Rounds of change in a 64-residue minibinder against immunity protein 26

The target is immunity protein 26 of a polymorphic toxin system, from Betaproteobacteria; the sequence shown may be one domain of it.

Target sequence: MKIPPTNLVVLKKTRRQPEPGDIFAFQLEQMPDRYFFGRVVATDTKIGNVRDFEAVLIYLYHASSPSKTDIPSLAPTDLLVPPIGANRLPWTRGFFEVVRSGPNTAADLLPQHCFRDVRGWFFDEYGNRLPEAVEPVGVCGVAGIGAIDDNISKALGLPLKEDASSD
Starting binder: MEFNEALAERLYRQFSKQVAYENRPAFRKALRQFMKENGITSLDDLSDKVLERLSKLSEEFMEE

The two are predicted to dock like this:
Amino acid sequence: MKIPPTNLVVLKKTRRQPEPGDIFAFQLEQMPDRYFFGRVVATDTKIGNVRDFEAVLIYLYHASSPSKTDIPSLAPTDLLVPPIGANRLPWTRGFFEVVRSGPNTAADLLPQHCFRDVRGWFFDEYGNRLPEAVEPVGVCGVAGIGAIDDNISKALGLPLKEDASSD
Amino acid sequence: MEFNEALAERLYRQFSKQVAYENRPAFRKALRQFMKENGITSLDDLSDKVLERLSKLSEEFMEE
Repeated sequence: MKIPPTNLVVLKKTRRQPEPGDIFAFQLEQMPDRYFFGRVVATDTKIGNVRDFEAVLIYLYHASSPSKTDIPSLAPTDLLVPPIGANRLPWTRGFFEVVRSGPNTAADLLPQHCFRDVRGWFFDEYGNRLPEAVEPVGVCGVAGIGAIDDNISKALGLPLKEDASSD
Repeated sequence: MEFNEALAERLYRQFSKQVAYENRPAFRKALRQFMKENGITSLDDLSDKVLERLSKLSEEFMEE
């Protein structure tokens, strides 16, 4: 029997591109009675060391709901993991399903984003160097489905699928 | 000059984040070859341009 590649389940595949302000839902196979939520903060970011690639900056929240349409309060002080620079595959492959659109407000956002690179230097989401860490500190680089699944799984105390299928 | 295994793992952890799961072994080999070809042996060798090249290398492995 084939083991699924992720703890994240496919909700709804789409060709729609993520847009700033989108609220999306996601779900883990081990927690079938609830949905978690995220927010698209920006889609033009330079997280990581690639000038020609624009990462989708996302928040992933602790808050959950038994319904994708019953969106709980989503505070930037209640993130499941530090902010992530993502590629677009989570939406096109259907792991992140947009359930609400509309612009972000200042209250929705952290006052300063901060990412650490492999050298231990800190940058904002546009590549400007910061003199010191500003919590929460994310990791530079663009995350695909596997890394996102790993981060969510660790934060929720779930076994990693990478461990089960890693060679 | 000896190959820096610890640095290779540190770079792998950082740059494999968007690498397709099935392509990770191939990316690890490509990363190690990149380090050898470019004389990357310490953190001091990691310029912004080198890091950009590593990010672009990882992009070649994100699909499949």

Nothing here was tested at the bench: the structures are computed, and every effect on binding is a model's prediction.

The first round makes the change L43Y, in a binder loop. Following L43Y, this binder is predicted to bind the target less tightly than the baseline, here the starting design. L43 makes only slight contact with the target's V118, so little is lost directly. The model finds no trustworthy placement for Y43, and the contacts don't explain the drop. L43 stays.

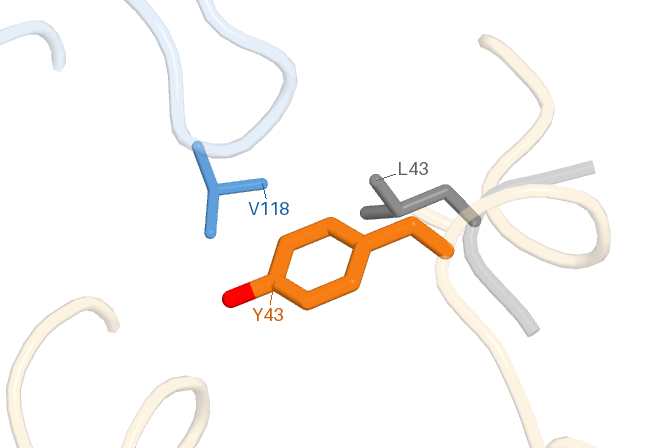
Close-up of L43Y, with the old side chain in gray, the new one in orange and the target's V118 in blue. These views use one predicted model apiece and draw its polar contacts as dashes; the text follows the consensus of the predictions, so the two can differ.

The next round makes the change L51N, in the binder's helix 3. Our model estimates that L51N greatly diminishes binding. In the baseline, L51 rests against the target's N49, V118 and R119. The new side chain has no reliable modelled position, so its contacts can't be read. A likely reason for the loss is polarity: asparagine is a poor stand-in for a greasy side chain in a packed spot. The baseline keeps L51.

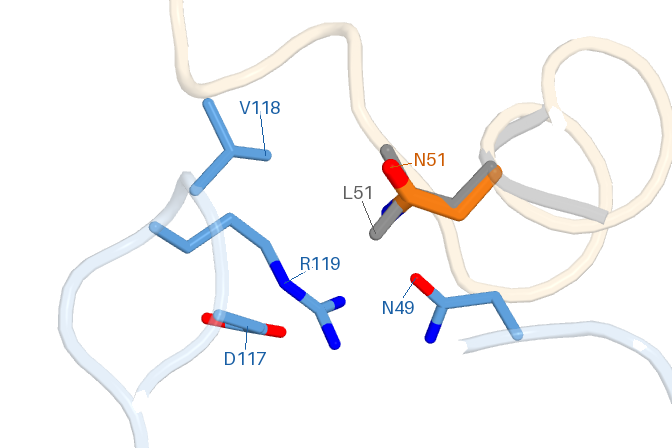
Close-up of L51N, the variant laid onto the earlier design's pose, with the target's N49, D117, V118 and R119.

Three changes come together in this round: K17S at the end of helix 1, and Q18L and A20P in the loop that follows. Relative to the baseline, the trio is predicted to weaken the association with the target. K17's side chain hydrogen-bonds to the backbone of the target's V139 and C140 and packs against G141, A143 and A147, while its backbone pairs with that of G144. Q18 pairs backbone to backbone with V142 and also packs on it. A20 has no steady contact. None of the three replacements is placed with confidence. Proline restricts the backbone and may disturb this loop, but the round can't separate the three effects. All are dropped.

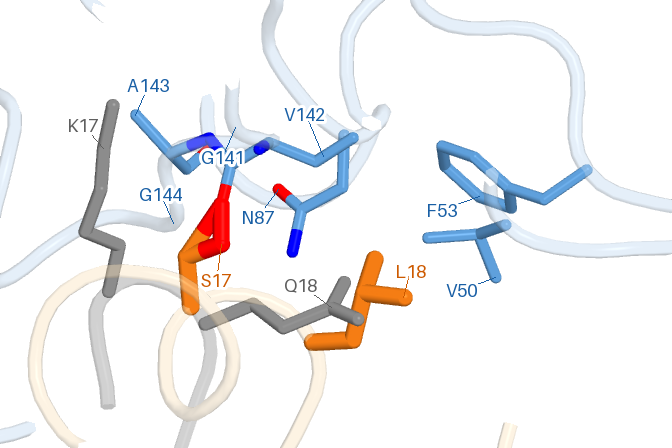
Close-up of K17S and Q18L, with the target's V50, F53, N87, G141, V142, A143 and G144.

Now the change is M62L, in the loop near the binder's C-terminus. Carrying M62L, the complex is predicted to be about as stable as the baseline. M62 only grazes the target's N87, and L62 has no steady contact at all. Exchanging one greasy side chain for another at the margin of the interface probably matters little. M62 is retained.

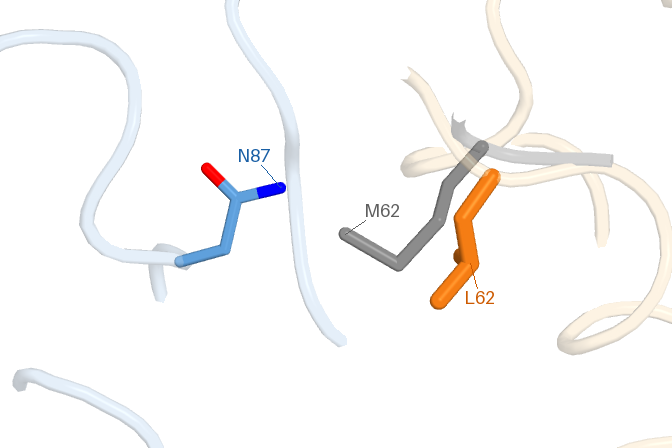
Close-up of M62L, with the target's N87.

This round makes the change Y21K, in helix 2. Introducing Y21K into the binder is predicted to increase its affinity for the target. Y21 packs on the target's E162; K21 instead packs on G146 and forms a salt bridge with D150. Nearby, the binder's E63 now packs on G144, and its side chain hydrogen-bonds to the backbone of I145 and G146. R24 gives up its salt bridge with E162. The likeliest reason for the gain is charge, since a lysine here meets an acidic partner. Y21K is carried forward in the new baseline.

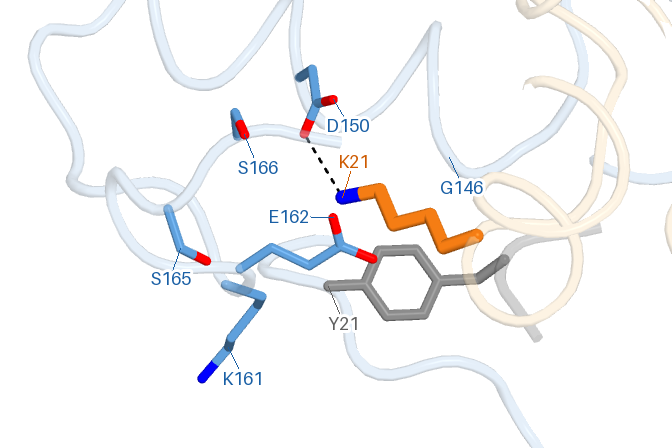
Close-up of Y21K, with the target's G146, D150, K161, E162, S165 and S166.

Three changes in helix 3 are made at once: D48R, E52F and E59K. Following them, this binder is predicted to bind the target far less tightly. D48 forms a salt bridge with the target's R119 and E52 one with R51, while E59 makes slight contact with F53. The new side chains have no dependable modelled positions. Losing negative charge opposite two target arginines probably hurts, though the round doesn't show which change costs most. The baseline is unchanged.

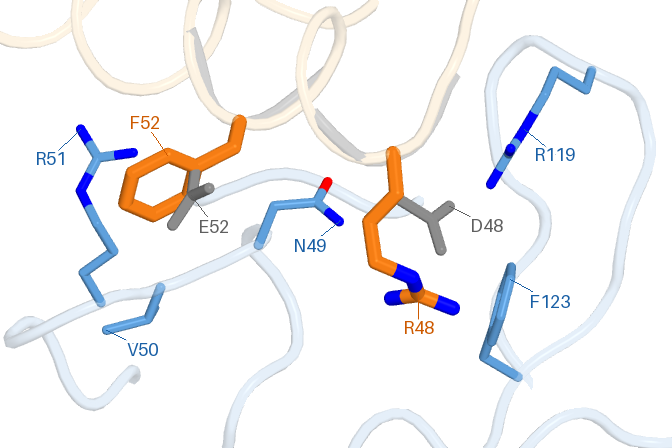
Close-up of E52F and D48R, the variant laid onto the earlier design's pose, with the target's N49, V50, R51, R119 and F123.

Next is R24N, in helix 2. Our model estimates that R24N strongly diminishes binding. In the current baseline, R24 forms a salt bridge with the target's D150. Asparagine is shorter and uncharged, so it can't replace that bridge, which probably accounts for much of the loss. The model leaves N24's own position uncertain. R24 is restored.

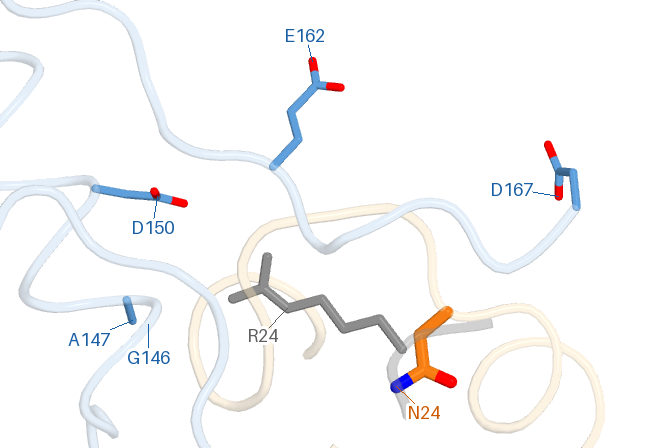
Close-up of R24N, with the target's G146, A147, D150, E162 and D167.

The change in this round is L11F, in helix 1. Relative to the baseline, L11F is predicted to weaken the association with the target by a large margin. L11 packs on the target's V118. Phenylalanine is also greasy, so lost hydrophobicity isn't the obvious culprit; its bulkier aromatic ring may simply fit poorly. That remains tentative, because F11 isn't confidently placed. L11 remains in the baseline.

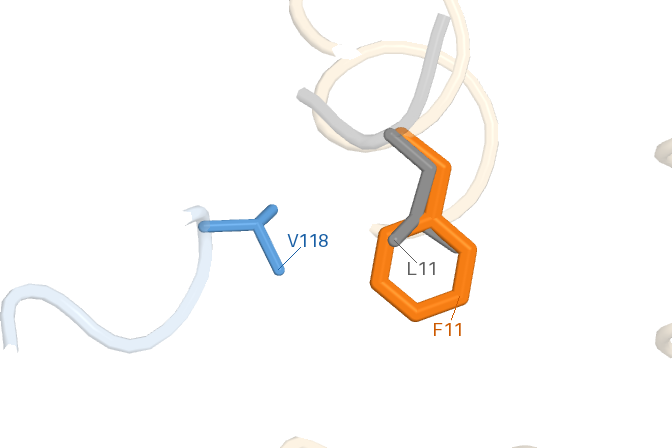
Close-up of L11F, with the target's V118.

L46F follows, in the loop just before helix 3. Carrying L46F, the complex is predicted to be far less stable than the baseline. L46 packs on the target's R119, and its backbone hydrogen-bonds to the same residue. F46 has no pose worth trusting, so the fate of those contacts is unknown. The larger ring may not be accommodated where leucine sits. The baseline keeps L46.

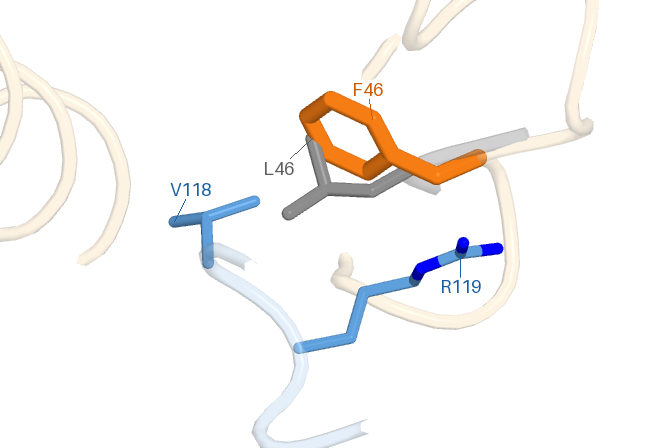
Close-up of L46F, with the target's V118 and R119.

This round returns to helix 1 with L11R. Introducing L11R into the binder is predicted to decrease its affinity for the target greatly. The position packs on the target's V118, a greasy partner that offers nothing to a positive charge. That mismatch is a reasonable explanation, although the model can't settle where R11 goes. L11 is kept once more.

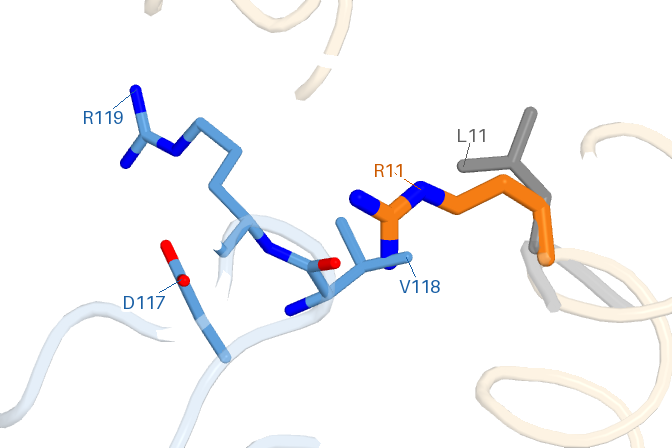
Close-up of L11R, the variant laid onto the earlier design's pose, with the target's D117, V118 and R119.

The change is now E63K, in the C-terminal loop. Following E63K, this binder is predicted to bind the target less tightly. E63 packs on the target's G144 and I145, and its side chain hydrogen-bonds to the backbone of I145 and G146. K63 has no steady contact. Elsewhere, Q14 switches its hydrogen bond from the backbone of V118 to that of C140 and stops packing on C140, K17 no longer packs on G141, and K56 gains packing on V50. The loss of E63's own contacts is the likeliest cost. E63 stays.

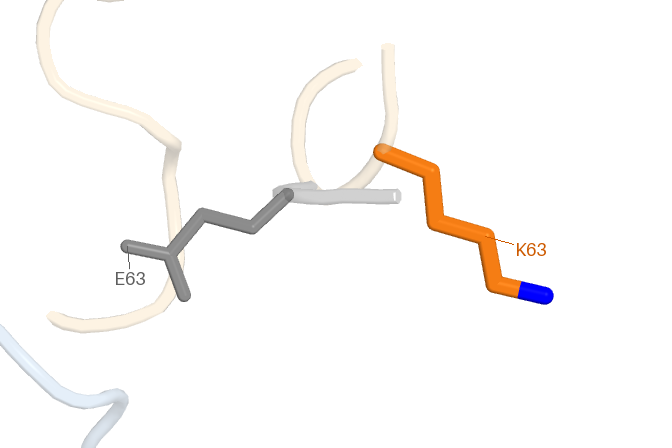
Close-up of E63K, the old binder laid onto the new pose, with no target residue close enough to be drawn.

At the end of helix 1, this round makes the change K17Q. Our model estimates that K17Q boosts binding by a large margin. The contact list actually shrinks: Q17's side chain keeps a hydrogen bond to the backbone of the target's C140 but not V139, and packs on A143 but no longer on G141. The backbone pairing with G144 survives, and L46 gains packing on V118. K17 has no acidic partner among its contacts, so removing a charge from this spot may be what helps. K17Q joins Y21K in the new baseline.

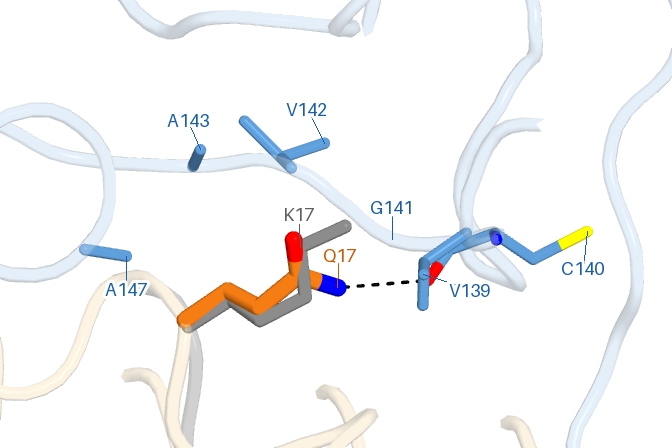
Close-up of K17Q, with the target's V139, C140, G141, V142, A143 and A147.

Position 21 in helix 2 changes again, this time by K21E. Relative to the baseline, K21E is predicted to weaken the association with the target severely. K21 now forms salt bridges with the target's D149 and D150, packs on G146 and D163, and hydrogen-bonds through its side chain to the backbone of K161. E21 packs only on P4. E63 picks up packing on L89, while L46 loses V118. Reversing the charge removes both salt bridges from an acidic patch, a likely cause of the drop. K21 is restored.

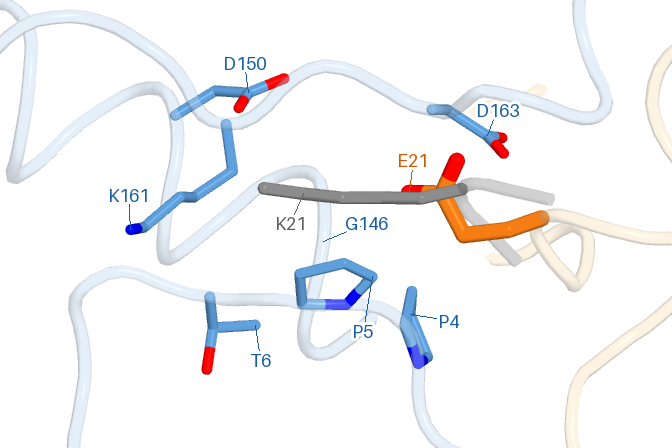
Close-up of K21E, with the target's P4, P5, T6, G146, D150, K161 and D163.

L51A is the next change, in helix 3. Carrying L51A, the complex is predicted to be less stable than the baseline. L51's packing on the target's N49, V118 and R119 disappears, and A51 has no steady contact. Q14 also loses a hydrogen bond to N49, and the binder's E22 comes close to D163, which has the same charge. Alanine is greasy but small, so lost size is the simplest explanation. L51 remains.

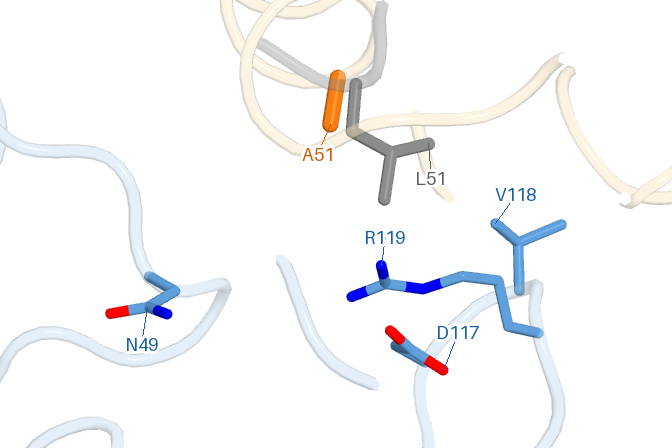
Close-up of L51A, with the target's N49, D117, V118 and R119.

Also in helix 3, this round makes the change S55M. Introducing S55M into the binder is predicted to leave its affinity for the target about the same. S55 packs on the target's V50; M55 does too, and adds V142. Q14 loses its hydrogen bond to N49, which may offset the extra greasy contact. S55 is kept.

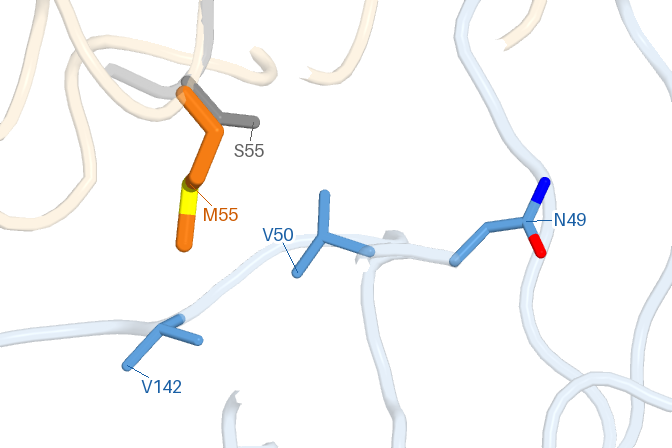
Close-up of S55M, with the target's N49, V50 and V142.

The change L51K puts a positive charge in helix 3. Following L51K, this binder is predicted to bind the target less tightly. K51 trades L51's packing for a salt bridge with the target's D117, but it also sits near R119, which has the same charge. D48 loses its salt bridge with R119, L46 stops packing on R119, and Q14 loses N49. Q17 gains packing on G141, and L43 on R119. Repulsion between K51 and R119 may outweigh the new bridge. L51 stays in the baseline.

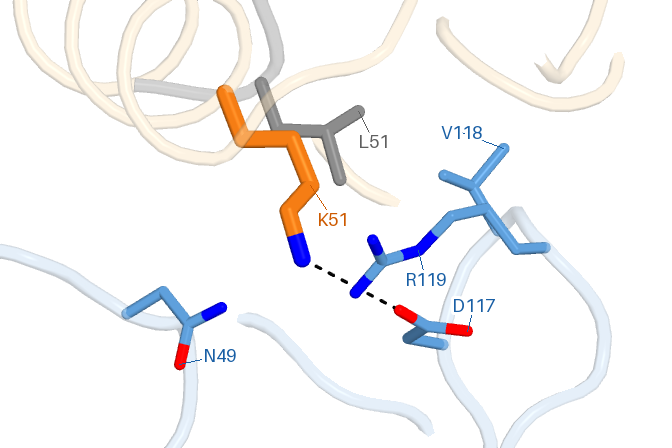
Close-up of L51K, with the target's N49, D117, V118 and R119.

Three changes are combined here: Q14Y in helix 1, L43K in the loop before helix 3, and E64K at the C-terminus. Our model estimates that together they leave binding about the same. Y14 keeps the hydrogen bond to the target's N49 and packs on D117, V118, V139 and C140, but loses Q14's bond to the backbone of V118. K43 packs on R119 and hydrogen-bonds to it through its backbone. K64 keeps the backbone hydrogen bond to R93 that E64 had. R24 gains a salt bridge with D163, while Q17 loses A143 and L46 loses V118. Gains and losses may cancel. None of the three is adopted.

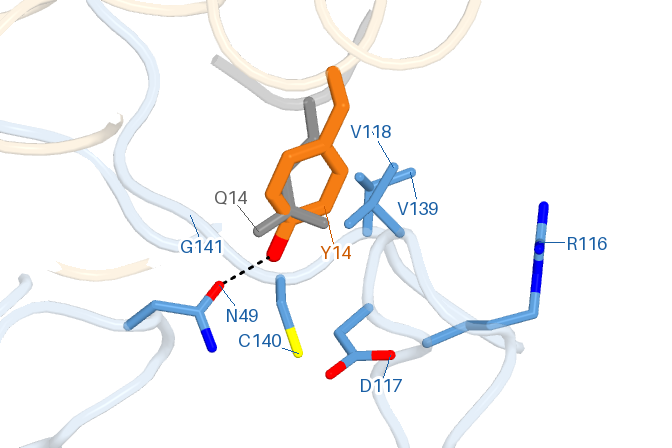
Close-up of Q14Y, with the target's N49, R116, D117, V118, V139, C140 and G141.

This round combines L11I and S16G in helix 1 with Q18I in the loop after it. Relative to the baseline, the trio is predicted to strengthen the association with the target. I11 touches V118 only lightly, less than L11 did, and position 16 has no steady contact before or after. I18 keeps the backbone pairing with the target's V142 and the packing on it, and adds packing on N87. That extra greasy contact may contribute, but the changes were never separated, so none can claim the gain. All three are carried forward.

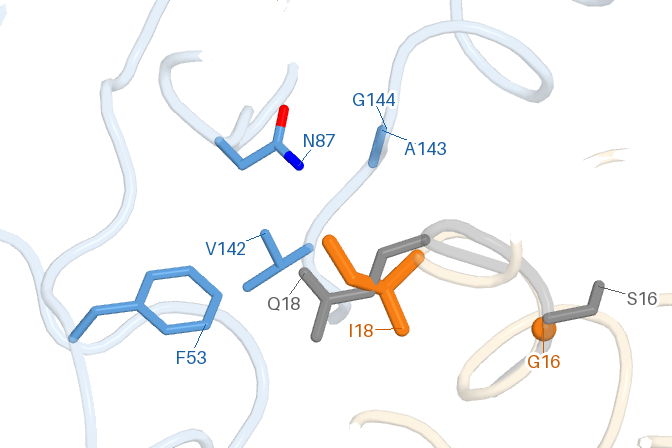
Close-up of Q18I and S16G, with the target's F53, N87, V142, A143 and G144.

The best design overall is therefore the starting binder with Y21K, K17Q, L11I, S16G and Q18I, and it is predicted to bind far better than the start.

Final binder: MEFNEALAERIYRQFGQIVAKENRPAFRKALRQFMKENGITSLDDLSDKVLERLSKLSEEFMEE

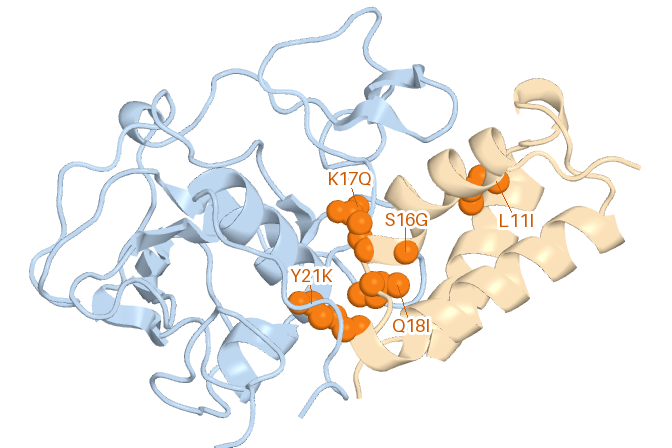
The whole final complex, target in pale blue and binder in pale orange, with the side chains that differ from the start as orange spheres.

The predictions favor a binder that matches charge at the edges of this site and stays neutral and compact in between. Against the target's acidic patch, D149, D150 and E162, positions 21 and 24 want long positive side chains: lysine at 21 is favored over tyrosine and strongly over glutamate, and arginine at 24 strongly over asparagine. Near the target's R119 and R51, the acids D48 and E52 look worth keeping, though they were only replaced together, along with E59.

Facing V118 and R119, position 51 wants leucine; asparagine, alanine and lysine all do worse. Position 46 also favors leucine over phenylalanine. Position 11 wants a mid-sized greasy side chain: phenylalanine and arginine both fare far worse than leucine, and isoleucine is acceptable at least within its trio.

Along the target's 139 to 147 stretch, position 17 favors neutral glutamine over lysine, position 63 favors glutamate over lysine, and position 18 tolerates isoleucine, with its benefit unproven alone. Positions 55 and 62 seem forgiving of the one greasy change tried at each. What to avoid is a charge with no opposite partner, an acid facing the acidic patch, and an aromatic ring at positions 11 or 46.